Substitutions in a minibinder against a Streptomyces DUF6968 protein

The starting design was an 83-residue minibinder for which modelling found no reliable placement on its target, a DUF6968 domain-containing protein from Streptomyces.

Target sequence, possibly one domain of the protein: MTPAAHPLGTLIADRRLEAVPRAGEGAPFPLALELGAPYPDPDPSGDWICPCRIDGLDGSEVHEVHGIDGIQALTLAADLLRRLLAQEAEERGLTFTWLGEPGLHAADVLH

Starting design: MRELARRIRRFLERQGQESFQLAVALKGGKSLVVIVEIAPGAPPKSEEELRALEEKIRSFVIASLKEMGYNRPLEFNIFVENN

Modelled complex:
């Protein structure tokens, strides 16, 4: 059996959360913060690319974050996900549950 | 978004900013997120310098989107930070 390909290629880290709307605005729903393995940019730029996404938001759109090396691309990718999560939370009034702890904000679940 | 990122990178290079990293993302088709991180080996910028660069990038992005024919209204979230 061949394992199914992940949309990020090689998934190297994830964090599963529950997003909780304001009372009366819907049921909690799952989200996953996902980081893929950084890889060298196939275009001749010298950059590295870290693919990442938030599964469960915006059609689970994949973002390709560039850095001068793989570590920088990864670090910036995590920063992008935190900022995207914070933006969504502000727009929709969400808090998060992680590891059974409710009432968390974006900075609590990804720094 | 690759074309916009390329334009922003060239703009920053013309402004004399040589040591930075750039992320550009379009969230939900309506919110443009731009992150510029000053490289760790570069001298840190003051808060005034960071705000000034942010405003230059904002103006450049608005003009670039017009030139690219991108006419949808967007909310801009631009972050310029020391590493």
């Amino acid at each position: 059996m061949t394992p199914a390909a992940h949309p990020l290629g090689t998934l190297i880290a994830d964090r599963r959360l529950e997003a909780v709307p304001r009372a009366g605005e819907g049921a909690p729903f799952p989200l996953a913060l996902e980081l893929g393995a950084p890889y060298p940019d196939p275009d001749p730029s010298g950059d590295w690319i870290c693919p990442c996404r938030i599964d469960g938001l915006d059609g689970s759109e994949v973002h390709e974050v560039h850095g001068i090396d793989g570590i920088q691309a990864l670090t910036l990718a995590a920063d992008l996900l935190r900022r995207l999560l914070a933006q969504e939370a502000e727009e929709r009034g969400l808090t998060f549950t992680w590891l059974g702890e409710p009432g968390l904000h974006a900075a609590d679940v990804l720094h | 978004m690759r074309e916009l990122a390329r334009r922003i990178r060239r703009f920053l290079e013309r402004q004399g900013q040589e040591s930075f990293q750039l992320a550009v993302a379009l969230k939900g088709g309506k919110s443009l997120v731009v992150i510029v991180e000053i490289a760790p080996g570069a001298p840190p910028k003051s808060e005034e310098e960071l705000r000034a660069l942010e405003e230059k990038i904002r103006s450049f992005v608005i003009a670039s989107l017009k030139e690219m024919g991108y006419n949808r209204p967007l909310e801009f979230n631009i972050f310029v930070e020391n590493n």

All structures and outcomes here came from computational prediction, and none was measured in an assay. Each mutant was built from the running best and compared with it, and its substitutions were kept only where stated.

Mutant 1. Q21G removed a side chain from the binder's first strand, and F79K put a charge on its third. Without a settled pose, neither old residue had contacts to assign. The predicted gain was large, and this mutant became the running best. The binder now paired its first strand with the target's strand at H66 and lay against the helix running through target Q72 to E91. G21 sat lightly against target H66, G67, Q72 and L76, while K79 grazed target R83. Glycine may have made room for this close approach, though its effect was not separated from that of K79.

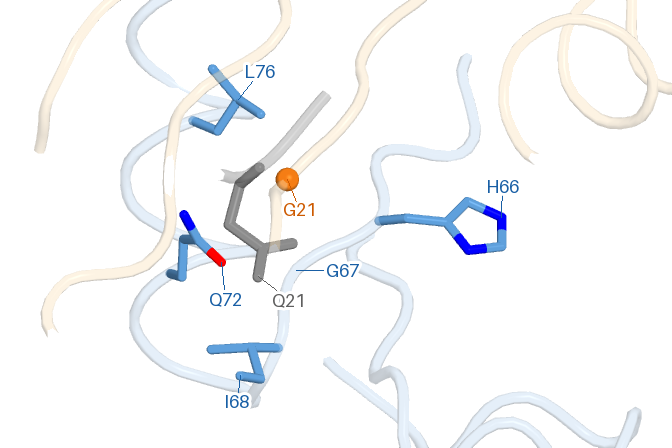
Q21G near target H66, G67, I68, Q72 and L76, with the old side chain in gray, the new one in orange and target residues in blue. Dashes in these pictures mark polar contacts in a single prediction; the text counts only contacts that most of the models share.

Mutant 2. F20Q and L22Q made the first strand more polar. F20 had brushed target I68 and Q72, and L22 had formed a backbone hydrogen bond with target H66. Predicted affinity was essentially unchanged, so the running best stayed. Q22 kept the backbone bond, Q20 lay loosely by target H66 and Q72, and binder R9 settled against H66. Neither hydrophobic side chain seemed essential, as might be expected where contact is faint or made through the main chain.

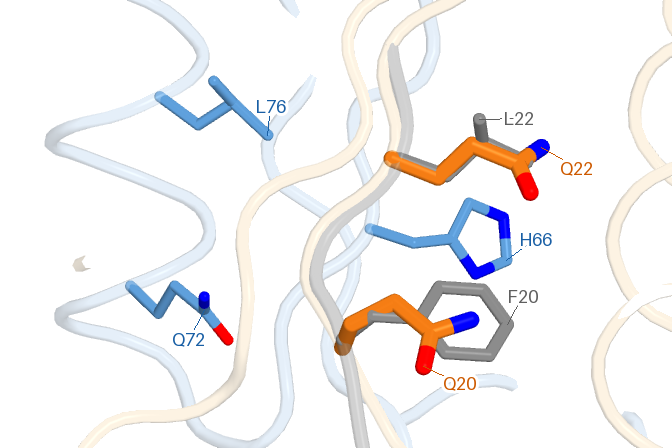
L22Q and F20Q with target H66, Q72 and L76.

Mutant 3. A23E and V24T altered the middle of the first strand. A23 had nestled against target V65, L76 and L80, whereas V24 only skimmed target H63. The mutant was a much poorer predicted binder. It no longer had a dependable pose. The likelier cause was glutamate, a larger, charged residue in a hydrophobic spot that alanine had fitted, although V24T may have contributed.

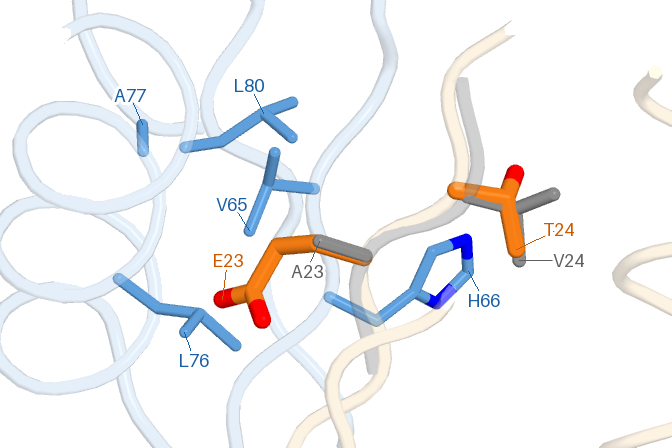
A23E and V24T laid onto the earlier design's pose, with target V65, H66, L76, A77 and L80.

Mutant 4. R9Y, in the first helix, was combined with L22K. R9 had been in marginal contact with target D47 and H66, and L22 had paired with the H66 backbone. The predicted effect was strongly negative. Y9 rested on target H66 and hydrogen-bonded to the E64 backbone, and K22 kept the strand pairing while forming a salt bridge with target D47. However, binder E13 came close to the like-charged D47, binder E37 lost a hydrogen bond to target Q72, and binder A39 left target I68. Those costs may have outweighed the new contacts.

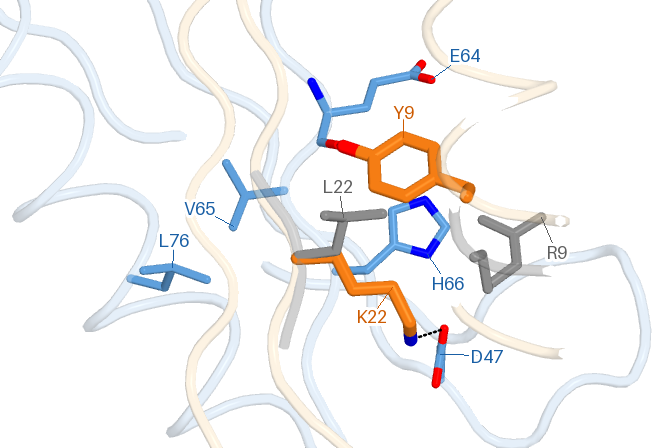
L22K and R9Y with target D47, E64, V65, H66 and L76.

Mutant 5. G21Y and K79Y placed tyrosines on the first and third strands. G21 had lain lightly by target H66, G67, Q72 and L76, and K79 by target R83. Predicted affinity was far lower. Y21 packed against target I68, Q72 and L76, and Y79 against R83. Despite new salt bridges elsewhere, binder L22 lost its backbone bond to target H66, and binder A23 lifted off target L76 and L80. The ring at position 21 probably wedged the first strand away from the target.

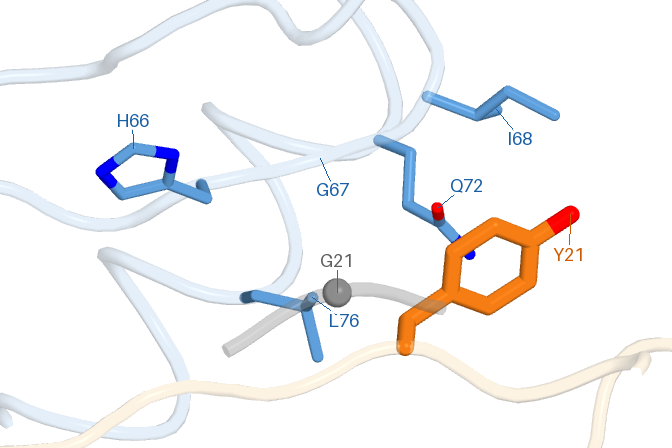
G21Y with target H66, G67, I68, Q72 and L76.

Mutant 6. L26E and K27V changed the far end of the first strand. L26 had only grazed target E61, but K27 had stretched along target L84, Q87 and E88 and formed salt bridges with E88 and E91. The result was a large predicted loss. V27 reached only L84, and E26 made no lasting contact. Replacing a long, positive side chain and adding a negative one probably suited this acidic region badly.

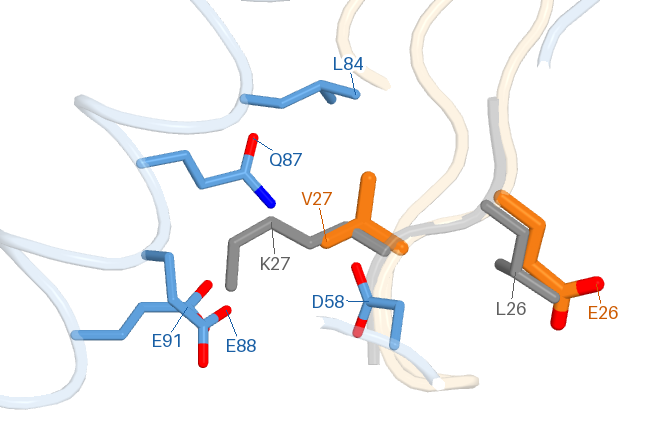
K27V and L26E with target D58, L84, Q87, E88 and E91.

Mutant 7. L22I was paired with A23E. L22 had supplied the backbone bond to target H66, and A23 had sat against target V65, L76 and L80. This was a far poorer predicted binder. As in mutant 3, no reliable pose remained. Seeing the same result with a different partner substitution strengthened the inference that position 23 had no room for glutamate.

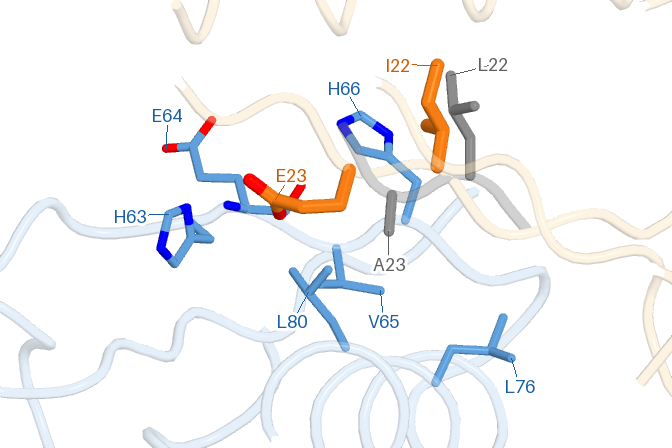
A23E and L22I with target H63, E64, V65, H66, L76 and L80.

Mutant 8. R9I and L22M put hydrophobic residues at the positions changed in mutant 4. R9 had loosely touched target D47 and H66, and L22 had bonded to the H66 backbone. The predicted effect was neutral, and the running best stayed. I9 leaned on H66 and M22 preserved the strand pairing. Binder R6 gained salt bridges with target D41 and D43, which may have offset the removal of a positive charge near that acidic loop.

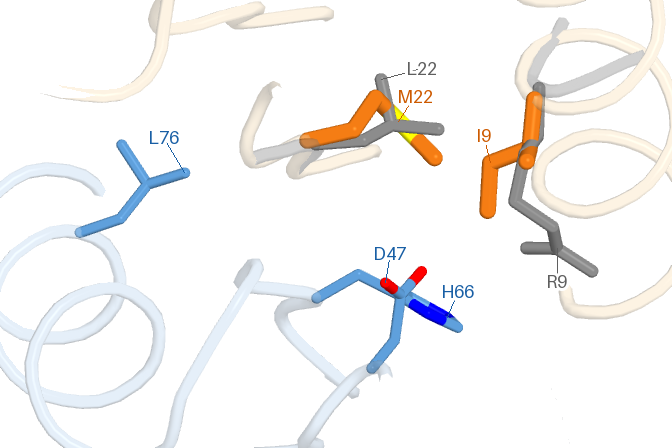
L22M and R9I with target D47, H66 and L76.

Mutant 9. I35L and E37N modified the second strand. I35 had packed against target L76, L80 and R83, while E37 had lain on target L76 and hydrogen-bonded to Q72 through both backbone and side chain. Predicted affinity was lower. L35 kept the isoleucine's partners and added target D79, but N37 retained only the backbone bond. Asparagine was probably too short to replace glutamate, though leucine may also have fitted less well.

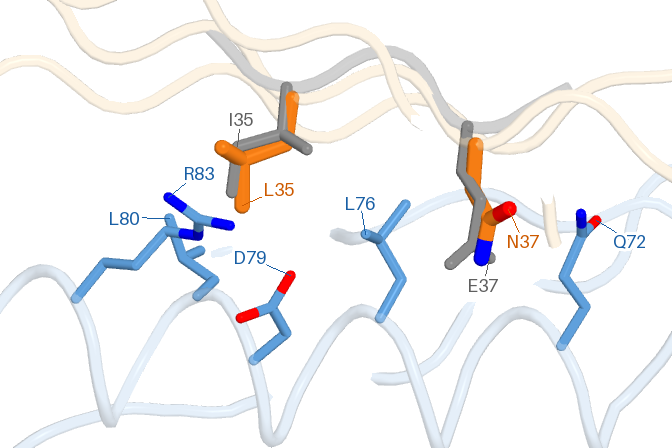
I35L and E37N with target Q72, L76, D79, L80 and R83.

Mutant 10. I35M was combined with A39L, in the loop after the second strand. I35 had covered target L76, L80 and R83, and A39 had rested on target I68. A large predicted loss followed. M35 touched target D79, L80 and R83 but no longer L76, and L39 contacted I68 and Q72. Binder E37 lost its backbone bond to Q72, suggesting that one or both larger side chains had displaced the strand.

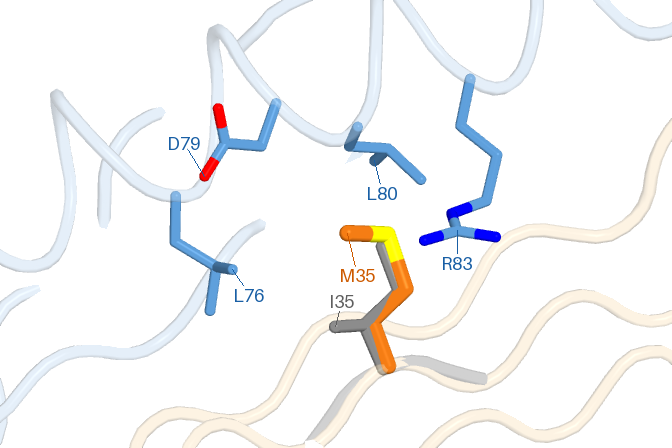
I35M with target L76, D79, L80 and R83.

Mutant 11. G28S and A39R enlarged two loop residues. The G28 backbone had hydrogen-bonded to target D58, and A39 had sat on target I68. The predicted effect was negative. S28 kept the backbone bond and added one from its side chain, and R39 stayed on I68, but binder E37 lost a hydrogen bond to target Q72. Bulk at position 39 may again have disturbed its neighbor, or the loop at position 28 may have needed glycine's flexibility.

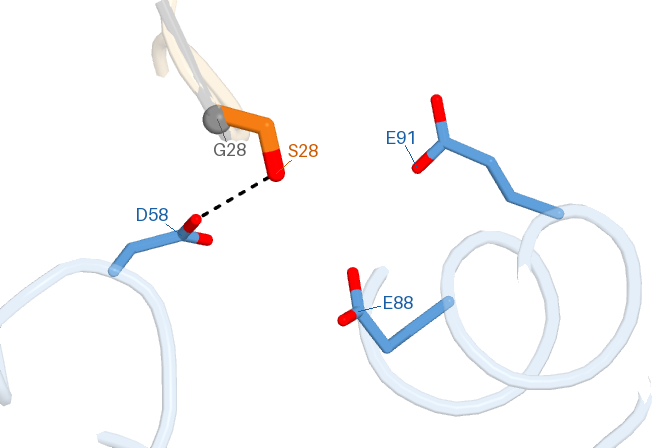
G28S with target D58, E88 and E91.

Mutant 12. R2V in the first helix and K30N in the second strand each removed a positive charge. R2 had formed a salt bridge with target E64, and K30 with target E91. The mutant was a poorer predicted binder. V2 made only faint contact with E64, and N30 had no consistent partner. The missing charge pairs were the likely reason, although their separate contributions remained unknown.

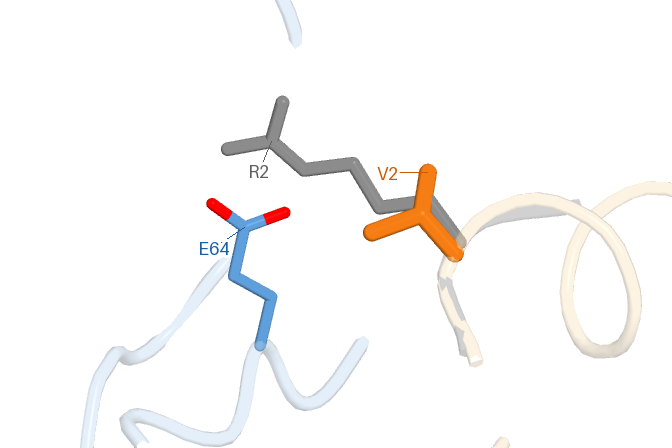
R2V with target E64.

Mutant 13. R9K and I38V were conservative substitutions in the first helix and second strand. R9 had skimmed target D47 and H66, and I38 target Q72. Predicted affinity was higher, and the mutant became the running best with both substitutions carried forward. K9 formed salt bridges with target D41 and D47, the V38 backbone hydrogen-bonded to Q72, and binder P40 came to rest on target I68 and Q72. Lysine may have fitted the acidic loop better, and the smaller valine may have let the strand's end draw closer.

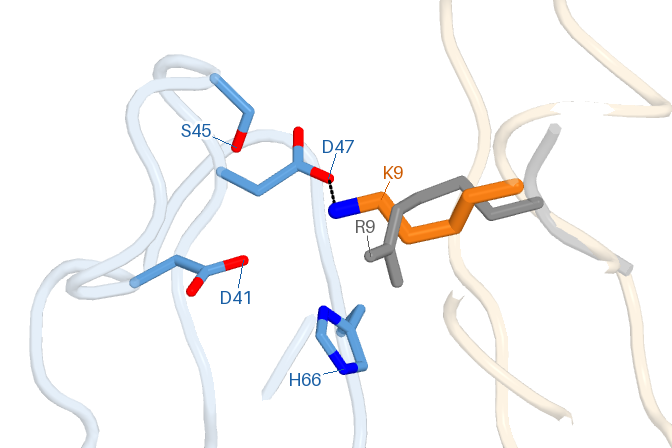
R9K with target D41, S45, D47 and H66.

Mutant 14. I35L returned, now with A39M. I35 had lain against target L76, L80 and R83, and A39 against target I68. The outcome was a predicted loss. L35 again added target D79 and M39 stayed on I68, yet binder E37 slipped off target L76, V38 lost its bond to target Q72, and K9 its salt bridge with target D41. Either substitution could have shifted the binder enough to loosen these contacts.

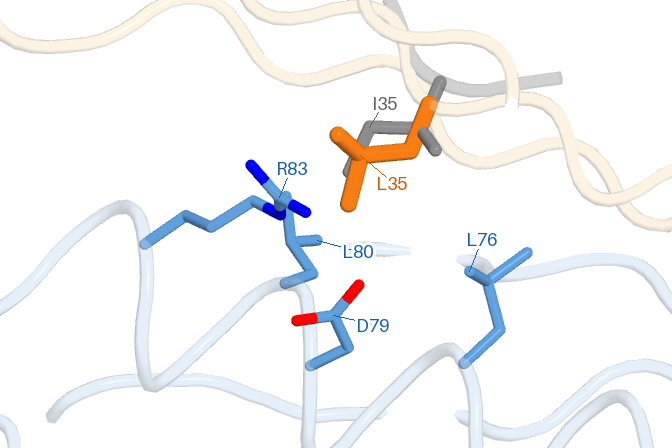
I35L with target L76, D79, L80 and R83.

Mutant 15. V33I and E37W added bulk to the second strand. V33 had brushed target L80, L84 and Q87, and E37 had hydrogen-bonded to target Q72 while lying on L76. Predicted affinity was much lower. I33 remained peripheral, and W37 packed on target L76 and D79, hydrogen-bonding to D79 in place of Q72. Binder A23 lost contact with target L76, and binder A25 with L80 and L84. The indole ring probably held the binder's sheet off the target helix.

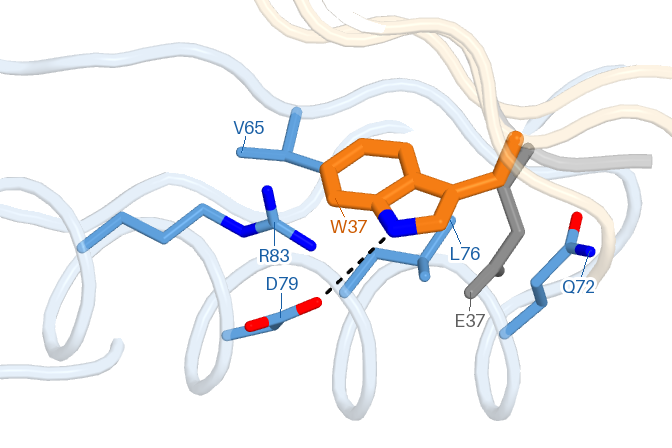
E37W with target V65, Q72, L76, D79 and R83.

Mutant 16. E37R and E81Q removed acidic residues from the second and third strands. E37 had engaged target Q72 and L76, and E81 had formed a salt bridge with target R83. The predicted effect was negative. R37 stayed on L76 and paired with target D79, while Q81 only grazed D79 and R83. Target Q72 found new hydrogen bonds with binder G21 and N83, but binder P40 left it and binder K9 lost target D41. The replacement contacts apparently did not make up for those of the glutamates.

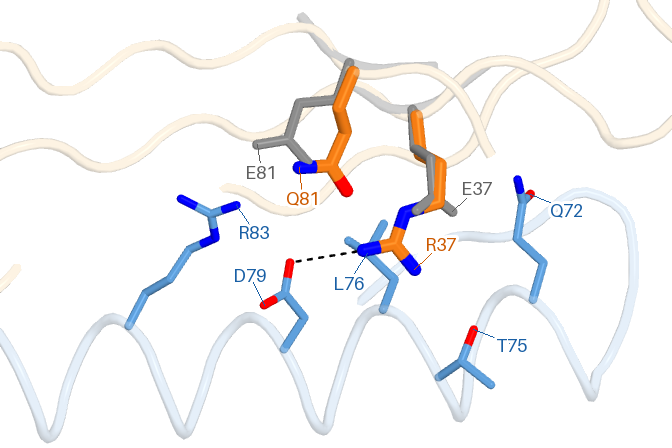
E37R and E81Q with target Q72, T75, L76, D79 and R83.

Mutant 17. K9R restored the original helix residue, and N83R changed the binder's C-terminus. K9 had formed salt bridges with target D41 and D47, and N83 had lightly touched target Q72. The predicted loss was large. R9 returned to marginal contact with D47 and H66, and the new terminal arginine found no steady partner. Binder E37 left target L76, V38 lost its bond to Q72, and P40 left I68. This reversed the new contacts of mutant 13 despite the retained valine, which suggested that K9 mattered, although N83R could also have been responsible.

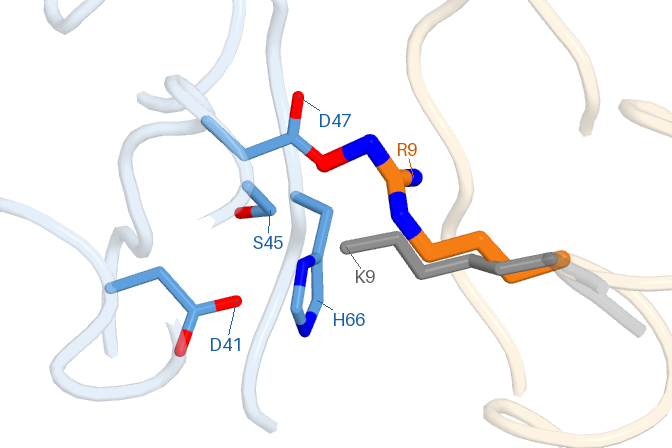
K9R with target D41, S45, D47 and H66.

The best design overall was mutant 13, carrying R9K, Q21G, I38V and F79K. It had a confidently modelled interface and was a far better predicted binder than the start.

Final design: MRELARRIKRFLERQGQESFGLAVALKGGKSLVVIVEVAPGAPPKSEEELRALEEKIRSFVIASLKEMGYNRPLEFNIKVENN

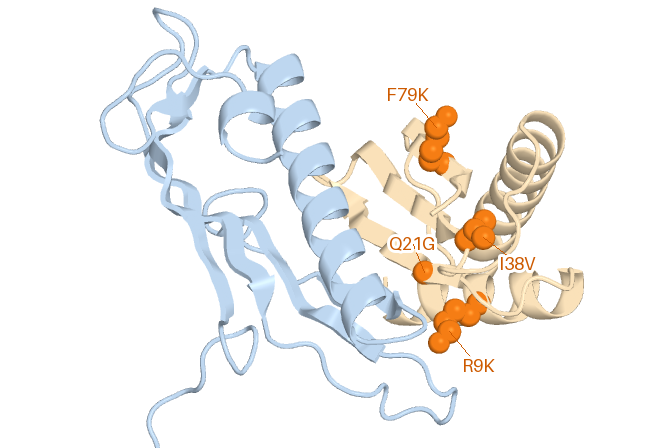
The whole final complex, with the target in pale blue, the binder in pale orange and the side chains that differ from the start as orange spheres.

Because substitutions came in pairs, the preferences at single positions remained inferences. At the center, the predictions favored a close fit made by small residues: binder G21, with A23 and A25 against target V65, L76, L80 and L84. Position 22 paired with target H66 through its backbone and accepted leucine, glutamine or methionine. On the second strand, they favored I35 over the target helix, E37 and the V38 backbone at target Q72, and A39 and P40 on target I68.

Around that center, the predictions favored complementary charges: binder R2 at target E64, K9 at D41 and D47, K27 at E88 and E91, and E81 at R83. Binder K30 near target E91 and G28 at target D58 also appeared worth keeping. The changes to avoid, by these predictions, were glutamate at position 23, aromatic bulk at 21 or 37, larger residues at 39, leucine or methionine at 35, and removal of the positive charges at 2, 27 and 30. New contacts brought no predicted benefit when they came at the cost of strand pairing or close packing on the target helix.